# Sequence changes in a minibinder against PatD

The target is the heterocyst frequency control protein PatD from Spirulina subsalsa.

Target sequence: MSSSPYRDGSEQFLKALITLKESIELTDPDFKQVHLHYHQLQTIVQENLSLEKLEAENLAIAPRQQSLLTEIHRTLRLLQTDVLFLQASRQKATFSQRLVLCRQRIDQLQQFCQQFLNSSP

Starting binder sequence: MSEELEELEEELEEIREEAQELAEEYPGLFSEMEEDARDAYRQLREFLESIKKNDDDDDEEDIEILRKAIKTFREFLRDFRRHAEREERRR

Here is the predicted structure of the unmutated complex.
């Protein structure tokens, strides 16, 4: 059984999301490492989960899959700003609130990516 | 006010105007992300105002963080414009 062209990239993305999530949940996160993990997510998306790349390879992408890719790209951008504001937090209460938001964005990305995998043949 | 803060103020106003333009040009598509865009802009504005309240010009880490966040928001708007132009060609 041949794998879909998106399967490996989606599985890499899900693993990288776990790595990012673990890095922000450390007691004293190293934000240099957090940003490196974020950039890994961005690279995976650009190389494997981009409408432009998939259309250039003449792959038919269903409307639901197109919508899920759009949501992944949009949510990933919002996650970057949330990580930056998490890094800038000076008070424990603010840091905790922004950490919850980052977790919610990561959970959303996991759900979109899993739905994308499930809608692939 | 330092030159860096004045520059960031101008950049923030420019991206506010760009977002406003996109909302007017693509009202249906932009409405899907309007709350996220408004919330992101509000956070950028609040952070800039927070830096200004410290009343000194040696807060280089916070300025750099804000600069990166503004760049990220600008890229968010550019991604939207590319998506909106693609949707027009499909019609």
């Amino acid at each position: 059984m041949s794998s879909s062209p998106y399967r490996d990239g989606s599985e890499q993305f899900l693993k990288a999301l776990i790595t990012l999530k673990e890095s922000i949940e450390l007691t004293d996160p190293d934000f240099k490492q957090v940003h490196l993990h974020y950039h890994q997510l961005q690279t995976i998306v650009q190389e494997n989960l981009s409408l432009e790349k998939l259309e250039a390879e003449n792959l038919a992408i269903a409307p639901r899959q197109q919508s899920l890719l759009t949501e992944i790209h949009r949510t990933l951008r919002l996650l970057q700003t949330d990580v930056l504001f998490l890094q800038a937090s000076r008070q424990k209460a603010t840091f905790s609130q922004r950490l919850v938001l980052c977790r919610q964005r990561i959970d959303q990305l996991q759900q979109f990516c899993q739905q994308f995998l499930n809608s692939s043949p | 006010m330092s030159e860096e803060l004045e520059e960031l103020e101008e950049e923030l106003e420019e991206i506010r105007e760009e977002a406003q333009e996109l909302a007017e040009e693509y009202p249906g598509l932009f409405s899907e992300m309007e709350e996220d865009a408004r919330d992101a802009y509000r956070q950028l504005r609040e952070f800039l105002e927070s830096i200004k309240k410290n009343d000194d010009d040696d807060d280089e880490e916070d300025i750099e963080i804000l600069r990166k966040a503004i760049k990220t928001f600008r890229e968010f708007l550019r991604d939207f414009r590319r998506h909106a132009e693609r949707e027009e060609r499909r019609r």

All structures and binding effects described here are predicted by computation, and none has been measured in a laboratory.

## Asp36Gln and Asn54Ala

Introduced into the starting binder, the initial parent sequence, Asp36Gln and Asn54Ala are predicted to impair binding severely. In the parent, Asp36 on helix 2 rests against target Leu78, while loop residue Asn54 makes no persistent target contact. The variant cannot be placed reliably on PatD, so contacts cannot explain the loss or assign it to either change. Neither is kept.

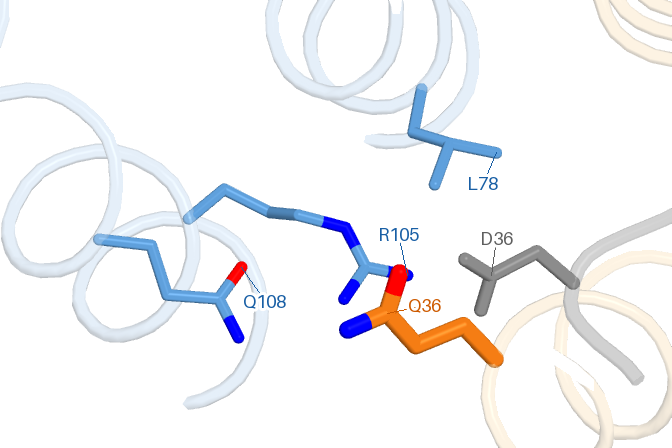
Binder Asp36Gln with target Leu78, Arg105 and Gln108, showing the old side chain in gray, the new one in orange and target residues in blue. In every panel, a dashed line is a polar contact in that particular model; the discussion ignores those that don't recur across predictions.

## Leu44Phe and Asp62Tyr

Leu44Phe and Asp62Tyr are expected to make the design bind much worse. Binder position 44, on helix 2, touches target Phe85 with either side chain. On helix 3, Tyr62 lies against target Ala88 and Arg90 but lacks the aspartate's salt bridge to Arg90. That loss may outweigh a new salt bridge from binder Asp36 to target Arg74, although the bulkier Phe44 could also contribute. The parent sequence stands.

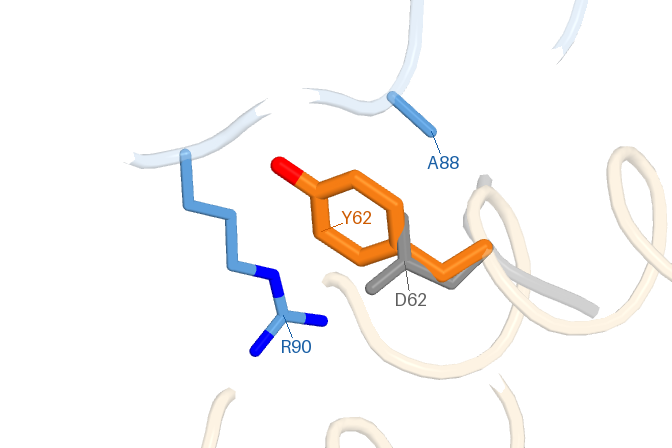
Binder Asp62Tyr with target Ala88 and Arg90.

## Glu75Tyr and Asp79Gln

In silico, Glu75Tyr and Asp79Gln should lower affinity sharply. Both original residues sit on binder helix 3 and form salt bridges with target Arg77. Removing their negative charges is a plausible cause, but the variant has no dependable bound structure in which to check this. Both changes are discarded.

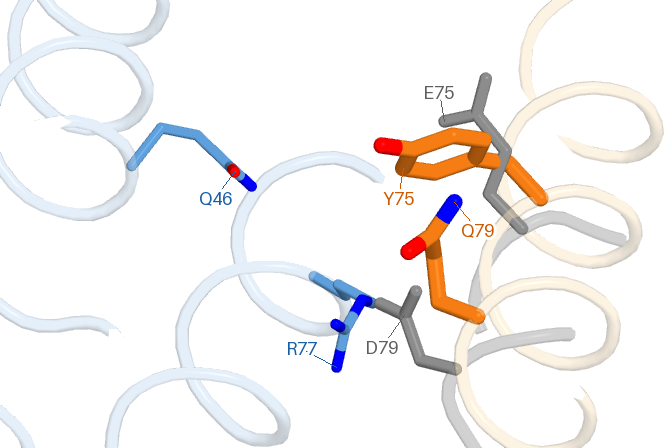
Binder Glu75Tyr and Asp79Gln with target Gln46 and Arg77.

## Asp62Arg and Glu75Val

Carrying Asp62Arg and Glu75Val, the binder has weaker predicted binding than the parent sequence. Its Arg62 brings a positive charge close to target Arg90, where aspartate forms a salt bridge. Binder Val75 still touches target Arg77 but cannot pair with its charge. Both changes probably suit this basic surface poorly, and neither is retained.

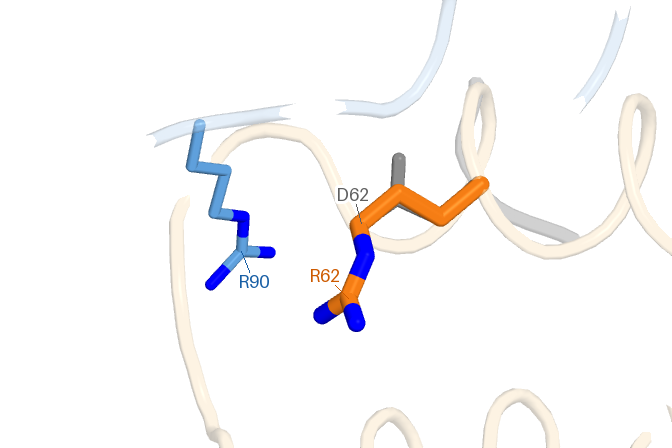
Binder Asp62Arg with target Arg90.

## Glu32Asp and Asp79Leu

With Glu32Asp and Asp79Leu, the modelled interaction is strongly disfavoured. Binder position 32, on helix 2, only grazes target Arg74 with either acid. Binder Leu79 contacts target His73 and Arg77, giving up the salt bridge to the latter. Nonpolar contact seems a poor substitute for that charge pair, even though binder Asp36 gains a bridge to target Arg74. The changes are not tested separately, and both are dropped.

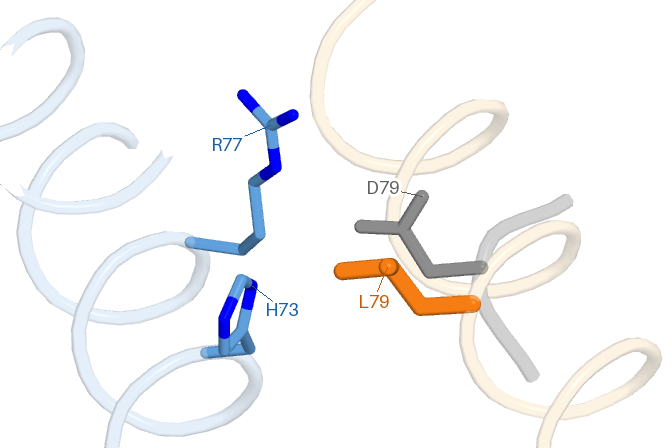
Binder Asp79Leu with target His73 and Arg77.

## Asp36Gln and Thr72Ile

Swapped into the parent sequence, Asp36Gln and Thr72Ile boost predicted binding. Binder Gln36 stays against target Leu78 and adds a hydrogen bond to target Thr75. On helix 3, Ile72 loses the threonine's hydrogen bond to target Gln80, but keeps packing against Gln80 and Thr81 and extends to Arg77. Binder Ile65 and Ala69 now meet target Phe85, while Ile65 leaves target Gln87.

The longer reach of glutamine and the larger nonpolar surface of isoleucine may both help. Because Asp36Gln fares badly alongside Asn54Ala, it cannot be called beneficial on its own. This design becomes the parent sequence.

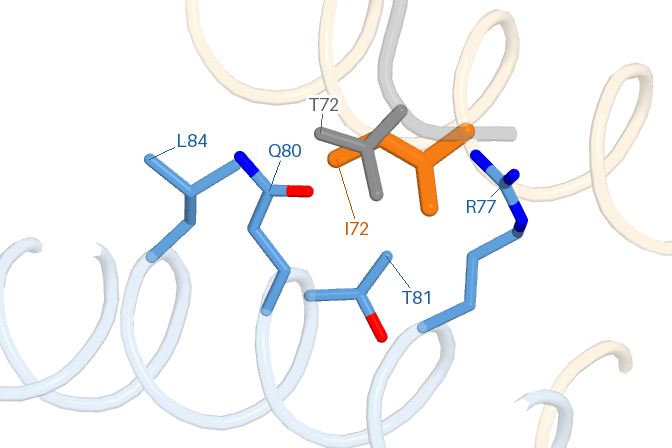
Binder Thr72Ile with target Arg77, Gln80, Thr81 and Leu84.

## Gln36Met and Phe47Tyr

Gln36Met and Phe47Tyr are predicted to make the design bind far less well. Methionine cannot reproduce the hydrogen bond from binder Gln36 to target Thr75, and Tyr47 adds a hydroxyl to a helix 2 ring that sits against nonpolar target Phe85 and Ala88. Either could be costly, but the variant's placement is too uncertain to tell. Neither change is kept.

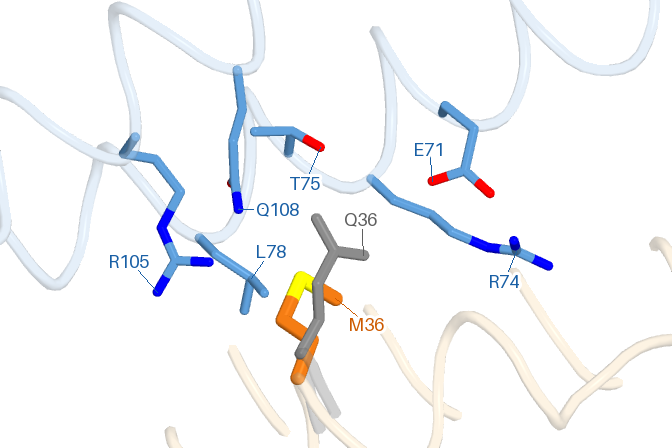
Binder Gln36Met, laid onto the parent's pose, with target Glu71, Arg74, Thr75, Leu78, Arg105 and Gln108.

## Ala40Val and Phe76Trp

By computation, Ala40Val and Phe76Trp should lower affinity. Binder position 40, on helix 2, only brushes target Leu78 before and after. On helix 3, Trp76 keeps the contacts with target Arg74 and Leu78 and adds Arg77, but binder Ile65 and Ala69 lose touch with target Phe85. The added bulk may shift the helix and loosen packing further along it. The parent sequence is retained.

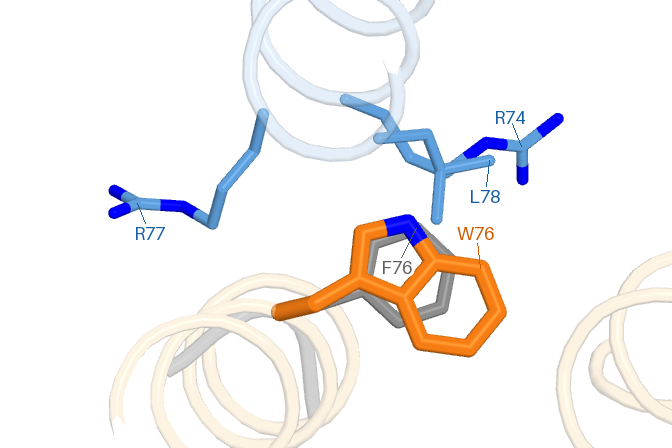
Binder Phe76Trp with target Arg74, Arg77 and Leu78.

## Met33Phe and Phe47Leu

Carrying Met33Phe and Phe47Leu, the binder is greatly impaired in predicted binding. Its position 33, on helix 2, lies against target Arg74 with either residue. Binder Leu47 reaches target Phe85 but not Ala88, and binder Ile65 also loses Phe85. Leucine may cover this nonpolar patch less fully than an aromatic ring, although a cost from Phe33 is not excluded. Both changes are set aside.

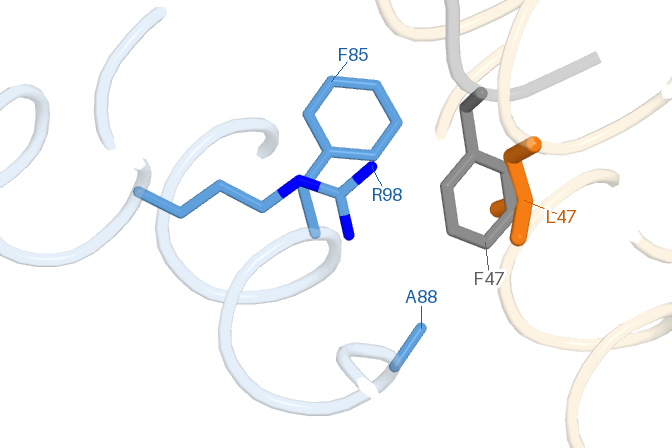
Binder Phe47Leu with target Phe85, Ala88 and Arg98.

## Gln43Arg and Ser50Asp

With Gln43Arg and Ser50Asp, both on helix 2, interaction with the target is predicted to be favoured. Binder Arg43 preserves the glutamine's contact with target Phe85, reaches target Leu101 and forms a salt bridge with target Asp82. Binder Asp50 pairs with target Arg98, whereas serine has no lasting contact.

Arg43 also approaches the like charges of target Arg98 and Arg105. The new salt bridges and packing apparently outweigh this repulsion, though the share of each change is unknown. Both enter the parent sequence.

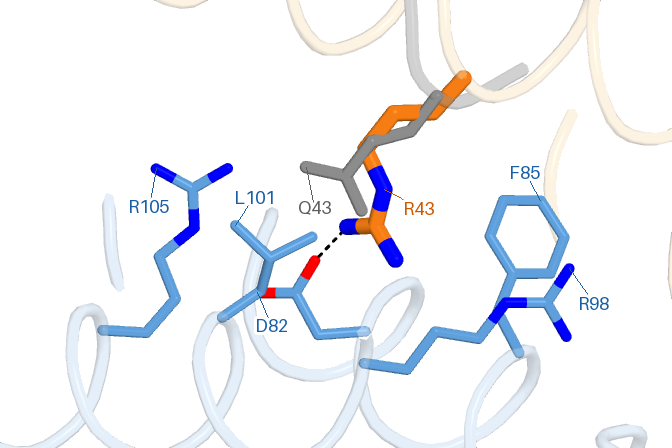
Binder Gln43Arg with target Asp82, Phe85, Arg98, Leu101 and Arg105.

## Glu75Leu and Phe76Leu

Placed in the parent sequence, Glu75Leu and Phe76Leu severely impair computed binding. Binder Leu75 touches target Arg77 without the former salt bridge, and binder Leu76 keeps target Arg74 and Arg77 but loses Leu78. Helix 2 contacts also change: Gln36 switches its hydrogen bond from target Thr75 to Arg74, and Leu44 leaves target Phe85. Losing both charge and ring may unsettle the wider interface. Neither change is adopted.

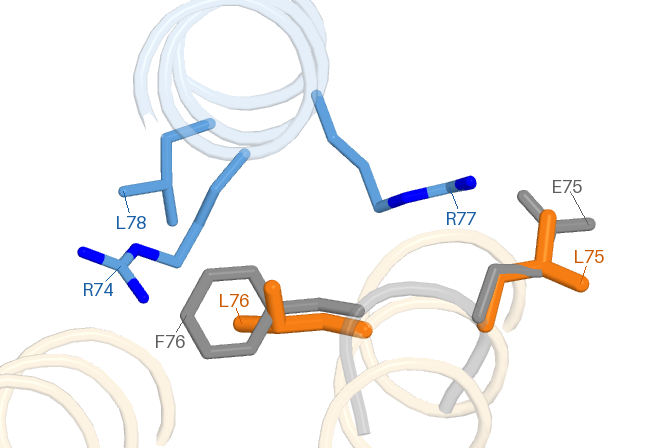
Binder Phe76Leu and Glu75Leu with target Arg74, Arg77 and Leu78.

## Glu3Pro and Phe47Leu

Glu3Pro and Phe47Leu are expected to make binding much weaker. Binder position 3 has no stable target contact in either form, though proline could affect the start of helix 1. In the current parent, Phe47 touches target Phe85, Ala88 and Arg98, whereas Leu47 keeps only Phe85. Binder Gln36 loses its hydrogen bond to target Thr75, and binder Asp50 its salt bridge to target Arg98, suggesting that the ring helps seat helix 2. The parent sequence stands.

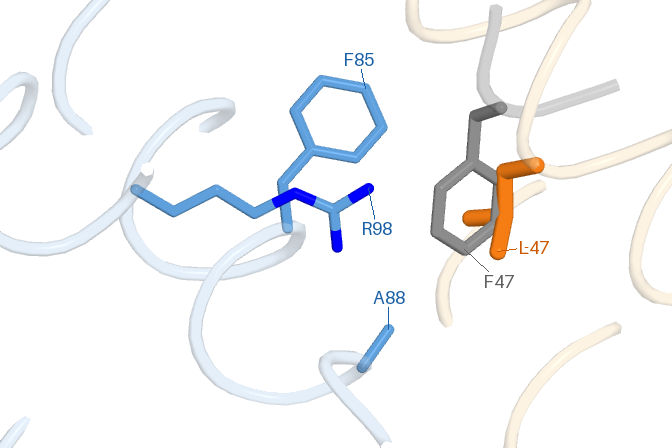
Binder Phe47Leu with target Phe85, Ala88 and Arg98.

## Phe47Leu and Asp62Leu

In silico, Phe47Leu and Asp62Leu should reduce affinity. Here binder Leu47 holds target Phe85 and Ala88 but not Arg98, and binder Leu62 trades the salt bridge with target Arg90 for packing against Ala88 and Arg90. The same polar links of binder Gln36 and Asp50 are again lost. Phe47Leu is never tested alone, but its poor showing with different partners suggests a preference for phenylalanine. Both changes are dropped.

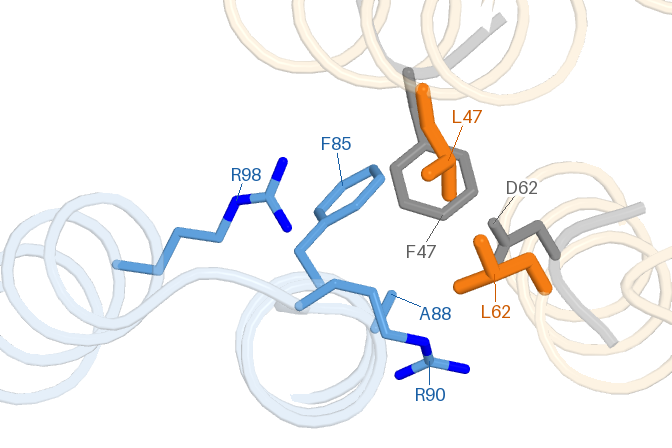
Binder Phe47Leu and Asp62Leu with target Phe85, Ala88, Arg90 and Arg98.

## Glu4Asp and Glu61Arg

Carrying Glu4Asp and Glu61Arg, the binder is essentially unchanged in predicted binding. Its position 4, on helix 1, makes no consistent target contact. On helix 3, Arg61 replaces a salt bridge to target Arg90 with a nearby like charge, but gains a hydrogen bond to the backbone of target Gln87. That bond may compensate, or binder Asp58 and Asp62 may suffice as partners for Arg90. The changes are not carried forward.

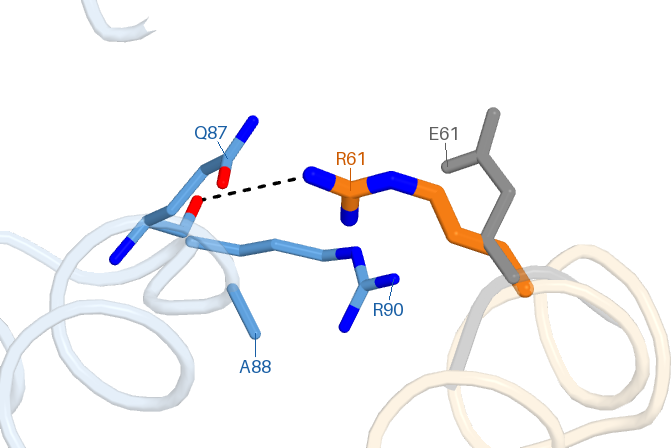
Binder Glu61Arg with target Gln87, Ala88 and Arg90.

## Ile72Val and Phe76Ile

With Ile72Val and Phe76Ile, the modelled interaction is heavily disfavoured. Binder Val72 contacts target Gln80 and Thr81 instead of Arg77 and Gln80, while binder Ile76 keeps target Arg77 and Leu78 but loses Arg74. Binder Gln36 again moves its hydrogen bond from target Thr75 to Arg74. The smaller side chains probably fill this part of the interface less well, and neither is kept.

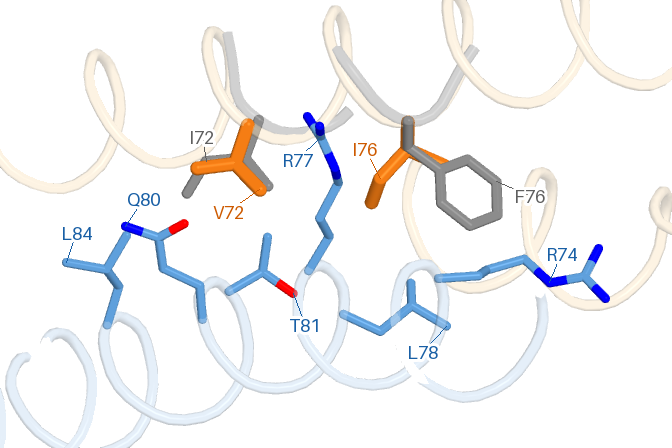
Binder Ile72Val and Phe76Ile with target Arg74, Arg77, Leu78, Gln80, Thr81 and Leu84.

## Arg43Gln and Ile72Leu

Swapped into the parent sequence, Arg43Gln and Ile72Leu greatly weaken predicted binding. Binder Gln43 retains target Phe85 but loses the Asp82 salt bridge and the Leu101 contact. Binder Leu72 touches target Gln80 and no longer Arg77. The result is consistent with a role for both the arginine's charge and the isoleucine's branching, without separating them. Both changes are discarded.

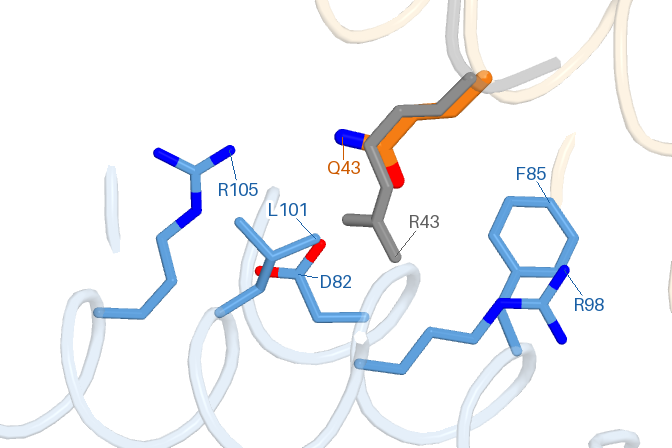
Binder Arg43Gln with target Asp82, Phe85, Arg98, Leu101 and Arg105.

## Asp36Gln, Gln43Arg, Ser50Asp and Thr72Ile

The best design carries these four changes. It is predicted to bind far better than the starting binder, and its interface is modelled with confidence.

Final binder sequence: MSEELEELEEELEEIREEAQELAEEYPGLFSEMEEQARDAYRRLREFLEDIKKNDDDDDEEDIEILRKAIKIFREFLRDFRRHAEREERRR

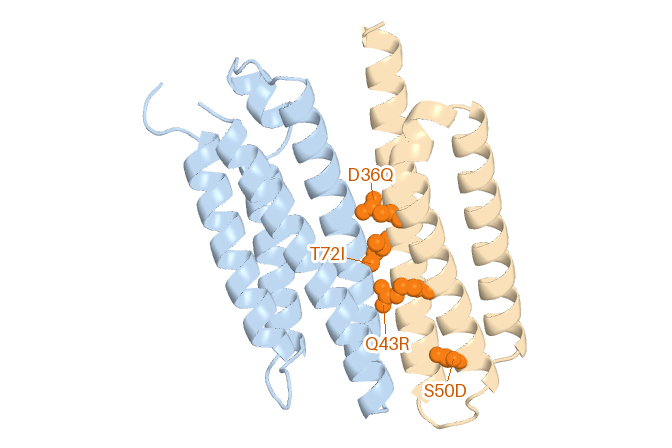
The whole final complex, with the target in pale blue, the binder in pale orange and side chains that differ from the start as orange spheres.

The predictions favour a binder whose helices 2 and 3 combine nonpolar packing with acids facing PatD's arginines. Binder Leu44, Phe47, Ile65 and Ala69 cover the target patch formed by Leu84, Phe85 and Ala88, while binder Met33, Ile72 and Phe76 lie along target Arg74, Arg77, Leu78 and Gln80. Phenylalanine appears best suited to positions 47 and 76, and isoleucine to position 72.

Among polar contacts, the predictions favour binder acids at 75 and 79 for target Arg77, at 62 for target Arg90 and at 50 for target Arg98. Binder Asp58 and Glu61 also pair with Arg90, although Glu61 appears replaceable. Glutamine at binder position 36 supplies a hydrogen bond to target Thr75, and arginine at 43 supplies a salt bridge to target Asp82.

Because all changes come in pairs, these preferences for single positions are inferences. With that limit, the predictions argue against removing the binder's negative charge at 62, 75 or 79, replacing the rings at 47 and 76 with aliphatic or larger aromatic side chains, and exchanging Ile72 for valine or leucine.